# An antibody Fv against UPF0147 protein J07AB56_04310

The starting design is an antibody Fv set against a largely helical face of UPF0147 protein J07AB56_04310, from Candidatus Nanohaloarchaea. Every structure and binding effect here is computed rather than measured.

Target: MASAQSVKTRIERLTDDPEIPDDVSHKMREAVDELGGEGELSVRANSAASILQEIGNDPNISQHMRTEVWNLASKVENLEG

Starting design: VH: EVQLQQSGPELVQPGASVKISCKTSGYKSTVYIMHWVKQSHGKSLEWIGGIVNFNGITSYKQSFKDKATLTVDKSSSTAYMELNSLTSEDSAVYYCATGTMDYWGQGTLVTVSA VL: DILLTQSPAILSVSPGERVSFSCRASQSVSIYLHWFQQRINGSPRLLIEYADFLESGIPSRFSGSGSGTDFTLTINSVESEDIADYYCQQNKQTPYTFGSGTKLEIK

Structure prediction before any mutation:
Amino acid sequence: MASAQSVKTRIERLTDDPEIPDDVSHKMREAVDELGGEGELSVRANSAASILQEIGNDPNISQHMRTEVWNLASKVENLEG
Amino acid sequence: EVQLQQSGPELVQPGASVKISCKTSGYKSTVYIMHWVKQSHGKSLEWIGGIVNFNGITSYKQSFKDKATLTVDKSSSTAYMELNSLTSEDSAVYYCATGTMDYWGQGTLVTVSA
Amino acid sequence: DILLTQSPAILSVSPGERVSFSCRASQSVSIYLHWFQQRINGSPRLLIEYADFLESGIPSRFSGSGSGTDFTLTINSVESEDIADYYCQQNKQTPYTFGSGTKLEIK
């Protein structure tokens, strides 16, 4: 089972990909900030997953990026206790 | 935790169809892709296609577009792959795997005999 | 389709040796290259994702490196439980593809 820190690191790695549009990278950073904030893990994970799902529903991102964002949202959701 | 349980082995005649199930537990059904992978005896892994759970959108490797049909039943958390018009070349172990392929089913052996 | 070429086809080593597995992509897959282990009669098991992220529960003797077209999986000190086939896989674009595999044998 992946840890919250491990998932944060994966998201951060993807934001370093130069093929990612800046607006997507910014929202992914917001998800990292939510996941790393204060409070209960379940609340932080739900907030981060919401941000990632919103990116994945954006009709203007590439199919590859949509797939990766959905995979990350799934990893974040599986962190809930 | 996430677990994928596939239906049991199939022994079928040429020309028949088979439908393999893959039931997930511990997985949220709204945010994942299920992949299907073929492995013939002693050979490498071959991606068949994938399906988005929440809306049923599929993607197939071209060689499988007329062979395989992927579906999901959201109410039972079960994904399905139907293989049609079976020949001996379809004899293989078939796996389901989650969208990052971090979890795999145990495999379903399909044997097509004369 | 993106072809993944794995070499060598067979590695035969003694316990404790360091081994490296090569995977070359026919075009850049950036960091979207993953490594799997498959023991006899087992399902594939994810070892490394995104070239170098060690999956939870995988021993630290496994590591990955590379980006673009050239990727390496390394086992620093081979153990008998590492006898398996090893595959690389790309998910940069559909159809997703696997390499032909490298079989690890113990002498």
């Amino acid at each position: 089972m992946a840890s919250a820190q491990s998932v944060k690191t994966r998201i951060e790695r993807l934001t370093d990909d130069p093929e990612i549009p800046d607006d997507v990278s910014h929202k992914m950073r917001e998800a990292v900030d939510e996941l790393g904030g204060e409070g209960e893990l379940s609340v932080r994970a739900n907030s981060a997953a919401s941000i990632l799902q919103e990116i994945g529903n954006d009709p203007n991102i590439s199919q590859h990026m949509r797939t990766e964002v959905w995979n990350l949202a799934s990893k974040v959701e599986n962190l809930e206790g | 935790e996430v677990q994928l349980q596939q239906s049991g082995p199939e022994l079928v005649q040429p020309g028949a169809s088979v439908k393999i199930s893959c039931k997930t537990s511990g997985y949220k059904s709204t945010v994942y892709i299920m992949h299907w992978v073929k492995q013939s005896h002693g050979k490498s892994l071959e991606w068949i296609g994938g399906i988005v759970n929440f809306n049923g959108i599929t993607s197939y490797k071209q060689s499988f577009k007329d062979k395989a049909t992927l579906t999901v039943d959201k109410s039972s958390s079960t994904a399905y792959m139907e293989l049609n018009s079976l020949t001996s070349e379809d004899s293989a172990v078939y796996y389901c795997a989650t969208g990052t392929m971090d979890y795999w089913g145990q495999g379903t052996l399909v044997t097509v005999s004369a | 389709d993106i072809l993944l070429t794995q070499s060598p086809a067979i590695l035969s080593v003694s316990p404790g040796e360091r081994v490296s597995f090569s995977c070359r992509a026919s075009q850049s897959v950036s960091i979207y290259l993953h490594w799997f282990q498959q023991r006899i009669n087992g399902s594939p098991r994810l070892l490394i994702e995104y070239a170098d992220f060690l999956e939870s529960g995988i021993p630290s003797r496994f590591s990955g490196s590379g980006s673009g077209t050239d990727f390496t999986l390394t086992i620093n000190s081979v153990e008998s439980e590492d006898i398996a086939d090893y595959y690389c896989q790309q998910n940069k674009q559909t159809p997703y593809t696997f390499g032909s595999g490298t079989k690890l044998e113990i002498k």

Numbering is sequential along each chain, not by an antibody scheme. The light chain sits over target Arg10, Arg13, Asp17, His64 and Glu68, the heavy chain covers target Thr67, Trp70 and Asn71, and both form salt bridges to target Lys75. Each variant is made from, and compared with, the best design so far.

## The light chain around target Asp17 and Glu68

Q: Light-chain Ile31 rests on target Arg13. Light-chain Tyr32 and Tyr50 both contact target Leu14 and Glu68, and hydrogen-bond to Asp17 and Glu68 respectively. What do Ile31Thr, Tyr32Thr and Tyr50Pro do together?

A: They are predicted to diminish binding sharply, and the model cannot place the antibody reliably. Losing two interface rings is a plausible cause, but the three effects cannot be separated.

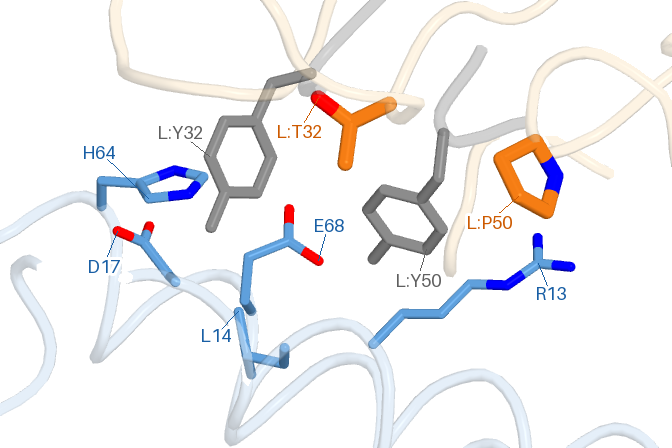
Light-chain Tyr32Thr and Tyr50Pro near target Leu14, Asp17 and Glu68, with old side chains gray, new ones orange and target residues blue. Here and below, any dashes link polar atoms that lie close in one sampled model; the description keeps to bonds found in a majority of the models.

Q: Light-chain Tyr32 lies against target Leu14, His64 and Glu68 while bonding to Asp17. How does Tyr32Glu fare?

A: It is predicted to diminish binding. The new carboxylate sits close to target Glu68, and the pose shifts. Charge repulsion and lost ring packing probably both contribute.

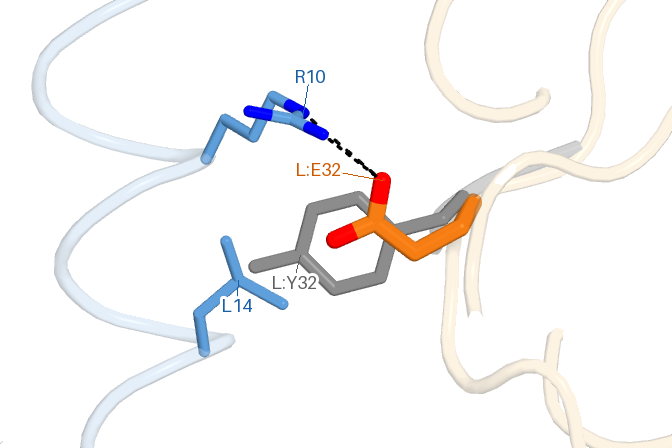
Light-chain Tyr32Glu, with the old binder laid onto the new pose, and target Arg10 and Leu14.

Q: Light-chain Asn91 hydrogen-bonds to target Glu68. What follows from Asn91Tyr?

A: Predicted binding stays about level, so the mutation is dropped. Tyrosine trades the bond for packing against Glu68 and adds a backbone hydrogen bond to target His64, apparently an even exchange.

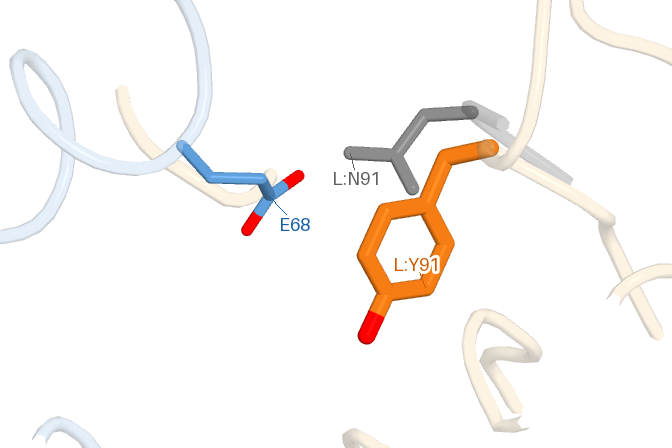
Light-chain Asn91Tyr beside target Glu68.

Q: What if the same light-chain bond donor to target Glu68 shrinks instead, through Asn91Ser?

A: This is predicted to boost binding and becomes the best design so far. Serine keeps the Glu68 bond and adds the backbone bond to target His64. A small polar residue may allow both at once.

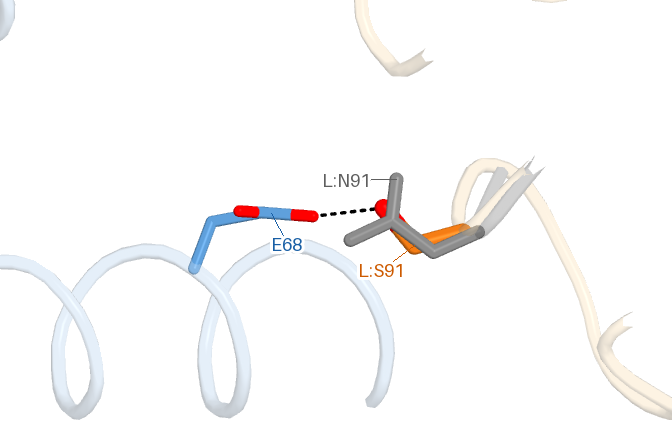
Light-chain Asn91Ser beside target Glu68.

Q: Light-chain Ser30 only grazes target Asp17. What does Ser30Arg do?

A: It leaves predicted binding essentially unchanged and is not kept. Arginine forms a salt bridge with Asp17 and touches target Pro18, but these contacts bring no clear benefit in this design.

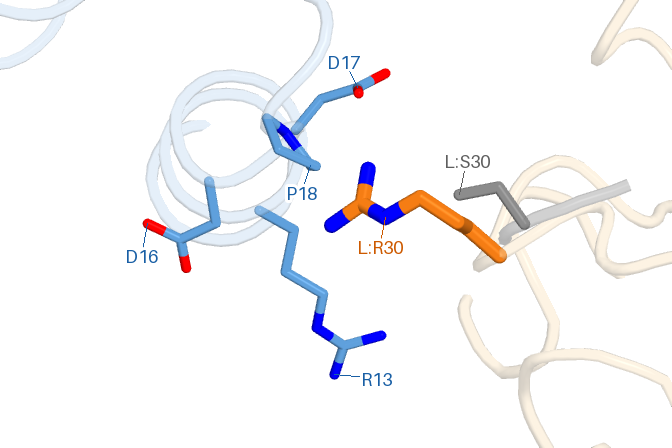
Light-chain Ser30Arg near target Asp16, Asp17 and Pro18.

## Contacts on both chains

Q: Heavy-chain Lys28 pairs with target Glu80, heavy-chain Ile33 contacts target Thr67 and Trp70, and light-chain Ile31 contacts target Arg13 and Leu14. What comes of combining Lys28Arg, Ile33Asp and Ile31Arg?

A: The variant is predicted to diminish binding. Heavy-chain Arg28 exchanges the salt bridge for a bond to the backbone of target Asn78. Heavy-chain Asp33 bonds to Thr67 but leaves Trp70, and light-chain Arg31 puts positive charge beside Arg13. Any of these could be costly.

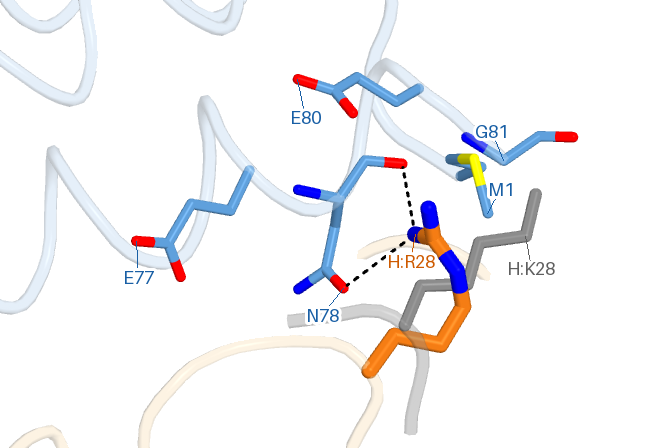
Heavy-chain Lys28Arg near target Asn78 and Glu80.

Q: Heavy-chain Ile33 and Phe54 both lean on target Trp70, and light-chain Glu49 bridges target Arg10 and Lys75. How do Ile33Ser, Phe54Tyr and Glu49Asp fare together?

A: They are predicted to diminish binding greatly. Heavy-chain Ser33 bonds to target Asn71, heavy-chain Tyr54 has no lasting contact, and the shorter light-chain Asp49 reaches only Arg10. Uncovering Trp70 and losing the Lys75 bridge are both plausible causes.

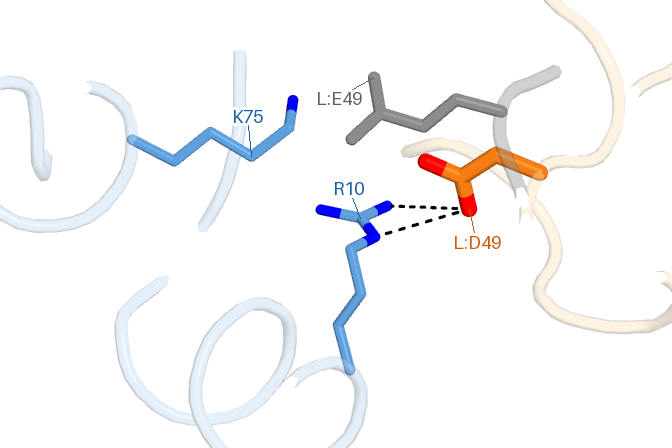
Light-chain Glu49Asp with target Arg10 and Lys75.

Q: Light-chain Ile31 sits against target Arg13 and Leu14. What does Ile31Thr do alone?

A: It is predicted to boost binding and is carried forward. Threonine only brushes Arg13, while light-chain Tyr50 gains a backbone hydrogen bond to that residue, although light-chain Ser91 loses its bond to target Glu68. The smaller side chain may let neighboring residues settle better. This mutation is therefore unlikely to explain the earlier loss of a reliable pose.

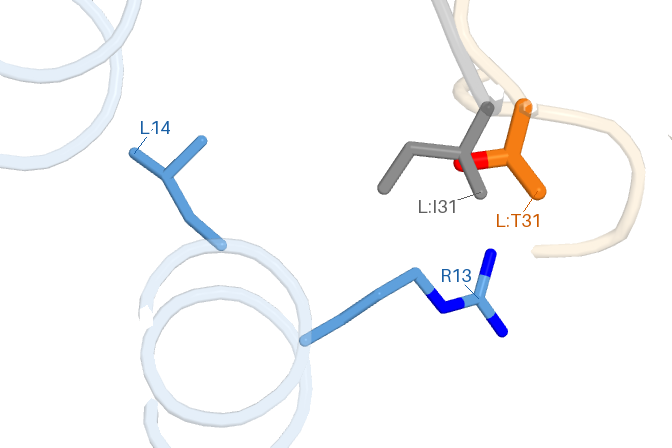
Light-chain Ile31Thr beside target Arg13 and Leu14.

Q: Heavy-chain Met34 and Ile57 and light-chain Ser30 now make no lasting contact with the target. What is the effect of Met34Phe, Ile57Glu and Ser30Arg together?

A: The trio is predicted to boost binding, and all three stay. Light-chain Arg30 lies against target Asp17 and forms a salt bridge with it, and light-chain Ser91 regains its bond to target Glu68. Neither new heavy-chain residue holds a contact. This variant alone cannot apportion the credit.

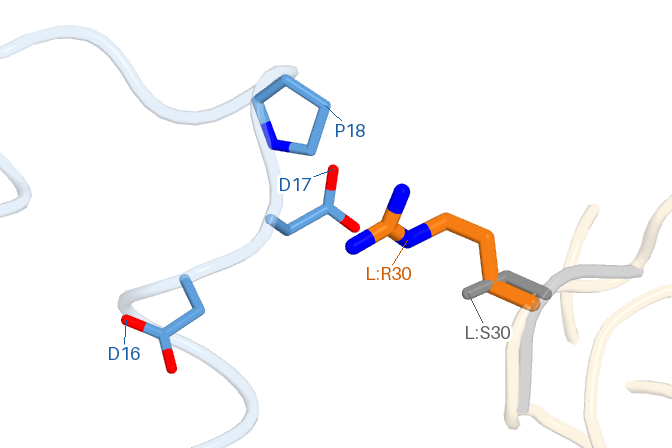
Light-chain Ser30Arg with target Asp16, Asp17 and Pro18.

## In and beside light-chain CDR-L2

Q: Light-chain Glu49, a framework residue, forms salt bridges to target Arg10 and Lys75. What happens with Glu49Gly?

A: The mutation is predicted to diminish binding. Both bridges vanish, as do the bonds from light-chain Ser91 to target His64 and Glu68. An acid long enough to reach both positive charges seems to steady the wider interface.

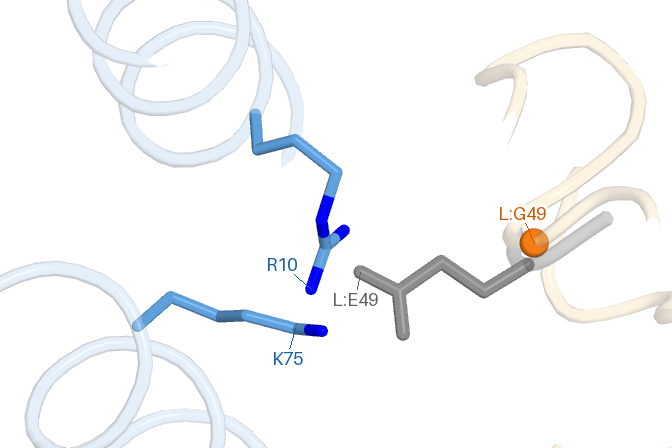
Light-chain Glu49Gly with target Arg10 and Lys75.

Q: Light-chain Tyr50 rests on target Glu68 and hydrogen-bonds to it, while its backbone bonds to target Arg13. What does Tyr50Phe do?

A: Removing this one hydroxyl is predicted to diminish binding steeply. The packing and backbone bond survive, but the hydrogen bond to Glu68 is gone. That carboxylate is probably left partly buried and short of a partner.

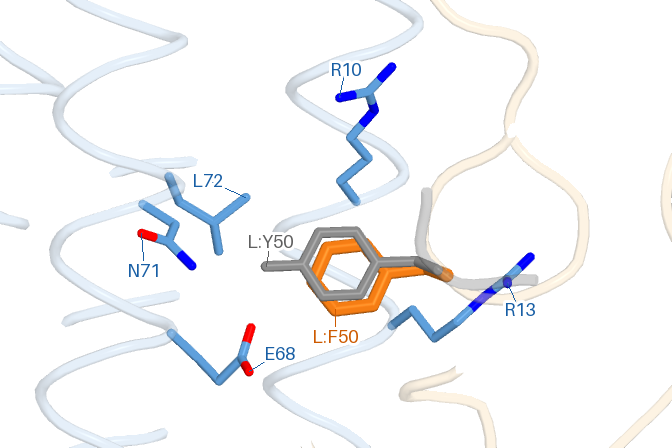
Light-chain Tyr50Phe near target Arg13, Glu68 and Asn71.

Q: Light-chain Phe53 lies across target Thr9, Arg10 and Arg13. How does Phe53Trp compare?

A: Tryptophan is predicted to diminish binding. It keeps Arg10 but moves toward target Ser6 and Val7, and light-chain Glu55 loses its salt bridge to Arg10. The larger ring apparently cannot occupy the same seat.

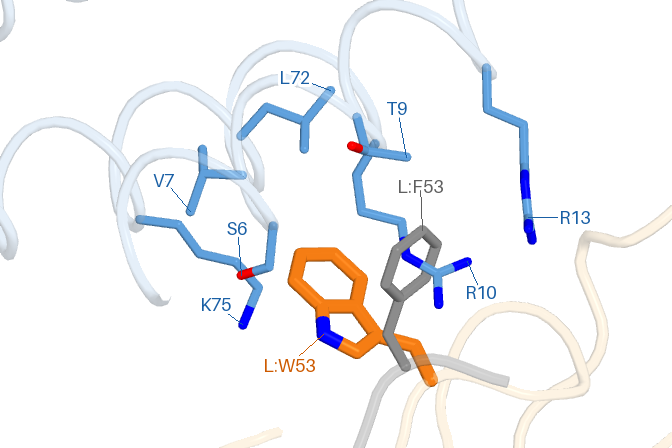
Light-chain Phe53Trp among target Ser6, Val7, Thr9, Arg10 and Arg13.

## Heavy-chain CDR-H3

Q: Heavy-chain Thr100 sits against target Asn71. What follows from Thr100Tyr?

A: This variant is predicted to diminish binding severely. Tyrosine contacts both Asn71 and target Ser74, but heavy-chain Thr30 loses its bond to target Glu77 and light-chain Glu55 its bridge to target Arg10. Losses on both chains suggest that the bulk disturbs the whole fit.

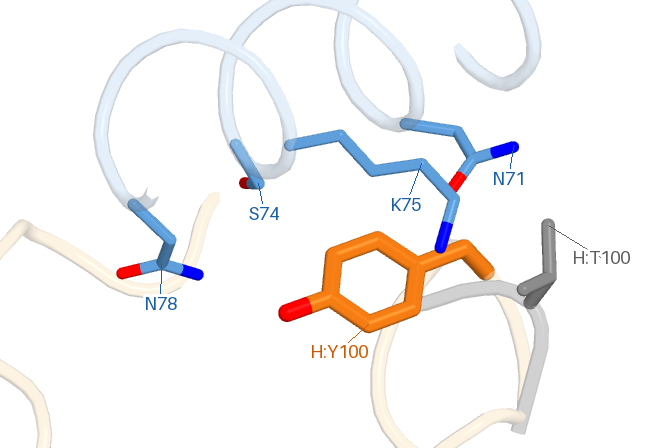
Heavy-chain Thr100Tyr near target Asn71, Ser74 and Lys75.

Q: Heavy-chain Gly99 just skims target Asn71. What about Gly99Ser?

A: It is predicted to diminish binding. Serine touches Asn71 just as lightly, and the contacts offer no clear explanation. The loop may need glycine's small size or backbone freedom.

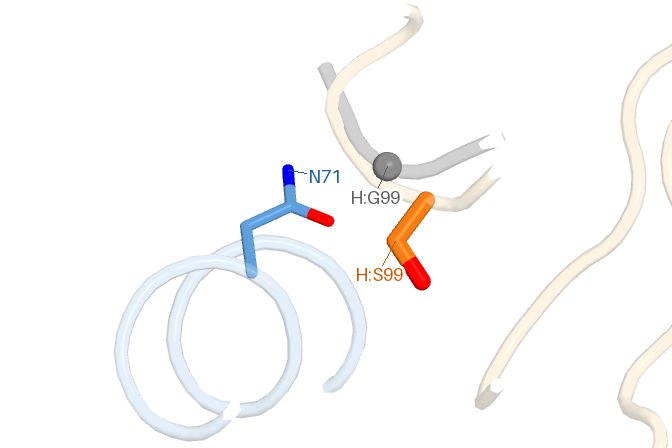
Heavy-chain Gly99Ser beside target Asn71.

## The CDR1 loops and light-chain CDR-L3

Q: Light-chain Lys92 bonds to target His64 through its backbone. What does Lys92Tyr do?

A: The swap is predicted to diminish binding. Tyrosine keeps that bond and adds packing and a hydrogen bond to target Glu19, while light-chain Arg30 gains a bridge to Glu19 but loses its packing on target Asp17. Removing a positive charge beside this acidic loop may outweigh the additions.

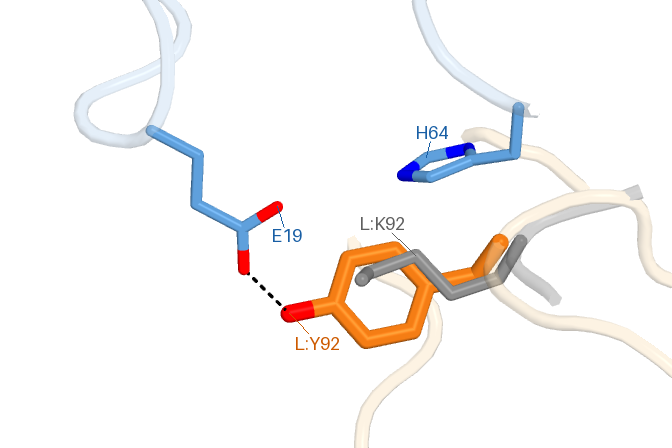
Light-chain Lys92Tyr with target Glu19 and His64.

Q: Light-chain Arg30 contacts target Asp17 and pairs with its charge. What happens on reverting it with Arg30Ser?

A: The reversal is predicted to diminish binding, and serine holds no contact. Arginine thus contributes in this design, probably through Asp17. Since adding it earlier made little difference, its value seems to depend on the accompanying mutations.

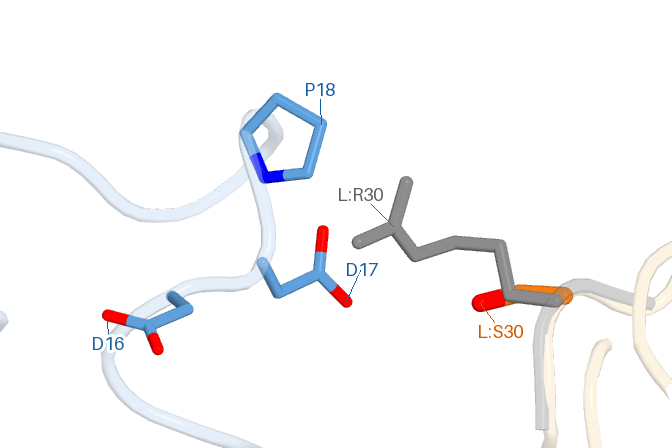
Light-chain Arg30Ser near target Asp16, Asp17 and Pro18.

Q: Heavy-chain Tyr32 hydrogen-bonds to target Gln53 and Glu77 and lies against target Trp70, Ala73 and Ser74. How does Tyr32Leu fare?

A: Leucine is predicted to boost binding and is retained. It barely reaches Ser74, but heavy-chain Tyr27 and Lys28 gain contacts with target Asn78, and Lys28 with Glu77. Removing the ring may let the loop lie better along the helix, though the contacts do not settle this.

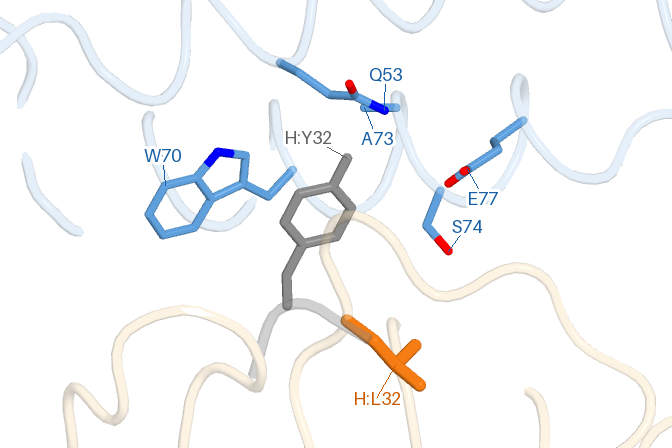
Heavy-chain Tyr32Leu near target Gln53, Trp70, Ser74 and Glu77.

Q: Light-chain Tyr32 still contacts target Leu14, His64 and Glu68 and bonds to Asp17. What is the result of Tyr32Lys?

A: It is predicted to diminish binding substantially. Lysine forms salt bridges to both Asp17 and Glu68 but abandons Leu14 and His64. With either charge faring poorly here, the ring's packing probably matters more than charge pairing.

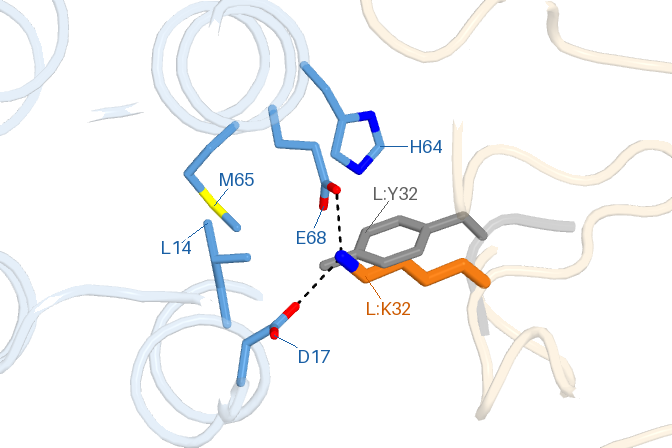
Light-chain Tyr32Lys among target Leu14, Asp17, His64 and Glu68.

## The overall best design

The best design carries heavy-chain Tyr32Leu, Met34Phe and Ile57Glu with light-chain Ser30Arg, Ile31Thr and Asn91Ser. Its interface is modelled with confidence, and it is predicted to bind far better than the starting design.

Final design: VH: EVQLQQSGPELVQPGASVKISCKTSGYKSTVLIFHWVKQSHGKSLEWIGGIVNFNGETSYKQSFKDKATLTVDKSSSTAYMELNSLTSEDSAVYYCATGTMDYWGQGTLVTVSA VL: DILLTQSPAILSVSPGERVSFSCRASQSVRTYLHWFQQRINGSPRLLIEYADFLESGIPSRFSGSGSGTDFTLTINSVESEDIADYYCQQSKQTPYTFGSGTKLEIK

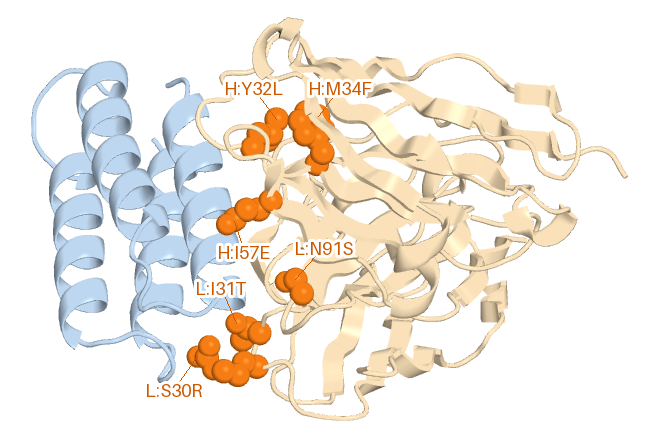
The final complex, with the target pale blue, the binder pale orange and side chains that differ from the start as orange spheres.

## What this target wants from a binder

The predictions favor tyrosines at light-chain positions 32 and 50, the first packing on target Leu14 and His64, the second offering its hydroxyl to target Glu68. Nearby they favor small polar residues at light-chain 31 and 91, and positive ones at 30 and 92, beside the target's acidic loop.

Target Arg10, Arg13 and Lys75 are met by acids: light-chain Glu49, Asp52 and Glu55 and heavy-chain Asp102, of which only Glu49 is tested. Light-chain Phe53 suits the surface over the two arginines. Hydrophobic heavy-chain Ile33, Val52 and Phe54 cover the patch at target Thr67 and Trp70, though the evidence for keeping them is indirect. Heavy-chain position 32 does better with leucine than tyrosine.

The predictions argue against larger residues at heavy-chain 99 and 100 or light-chain 53, either charge at light-chain 32, and removing the acid at light-chain 49 or the hydroxyl at light-chain 50. They favor preserving the fit of neighboring residues over adding contacts at any one position.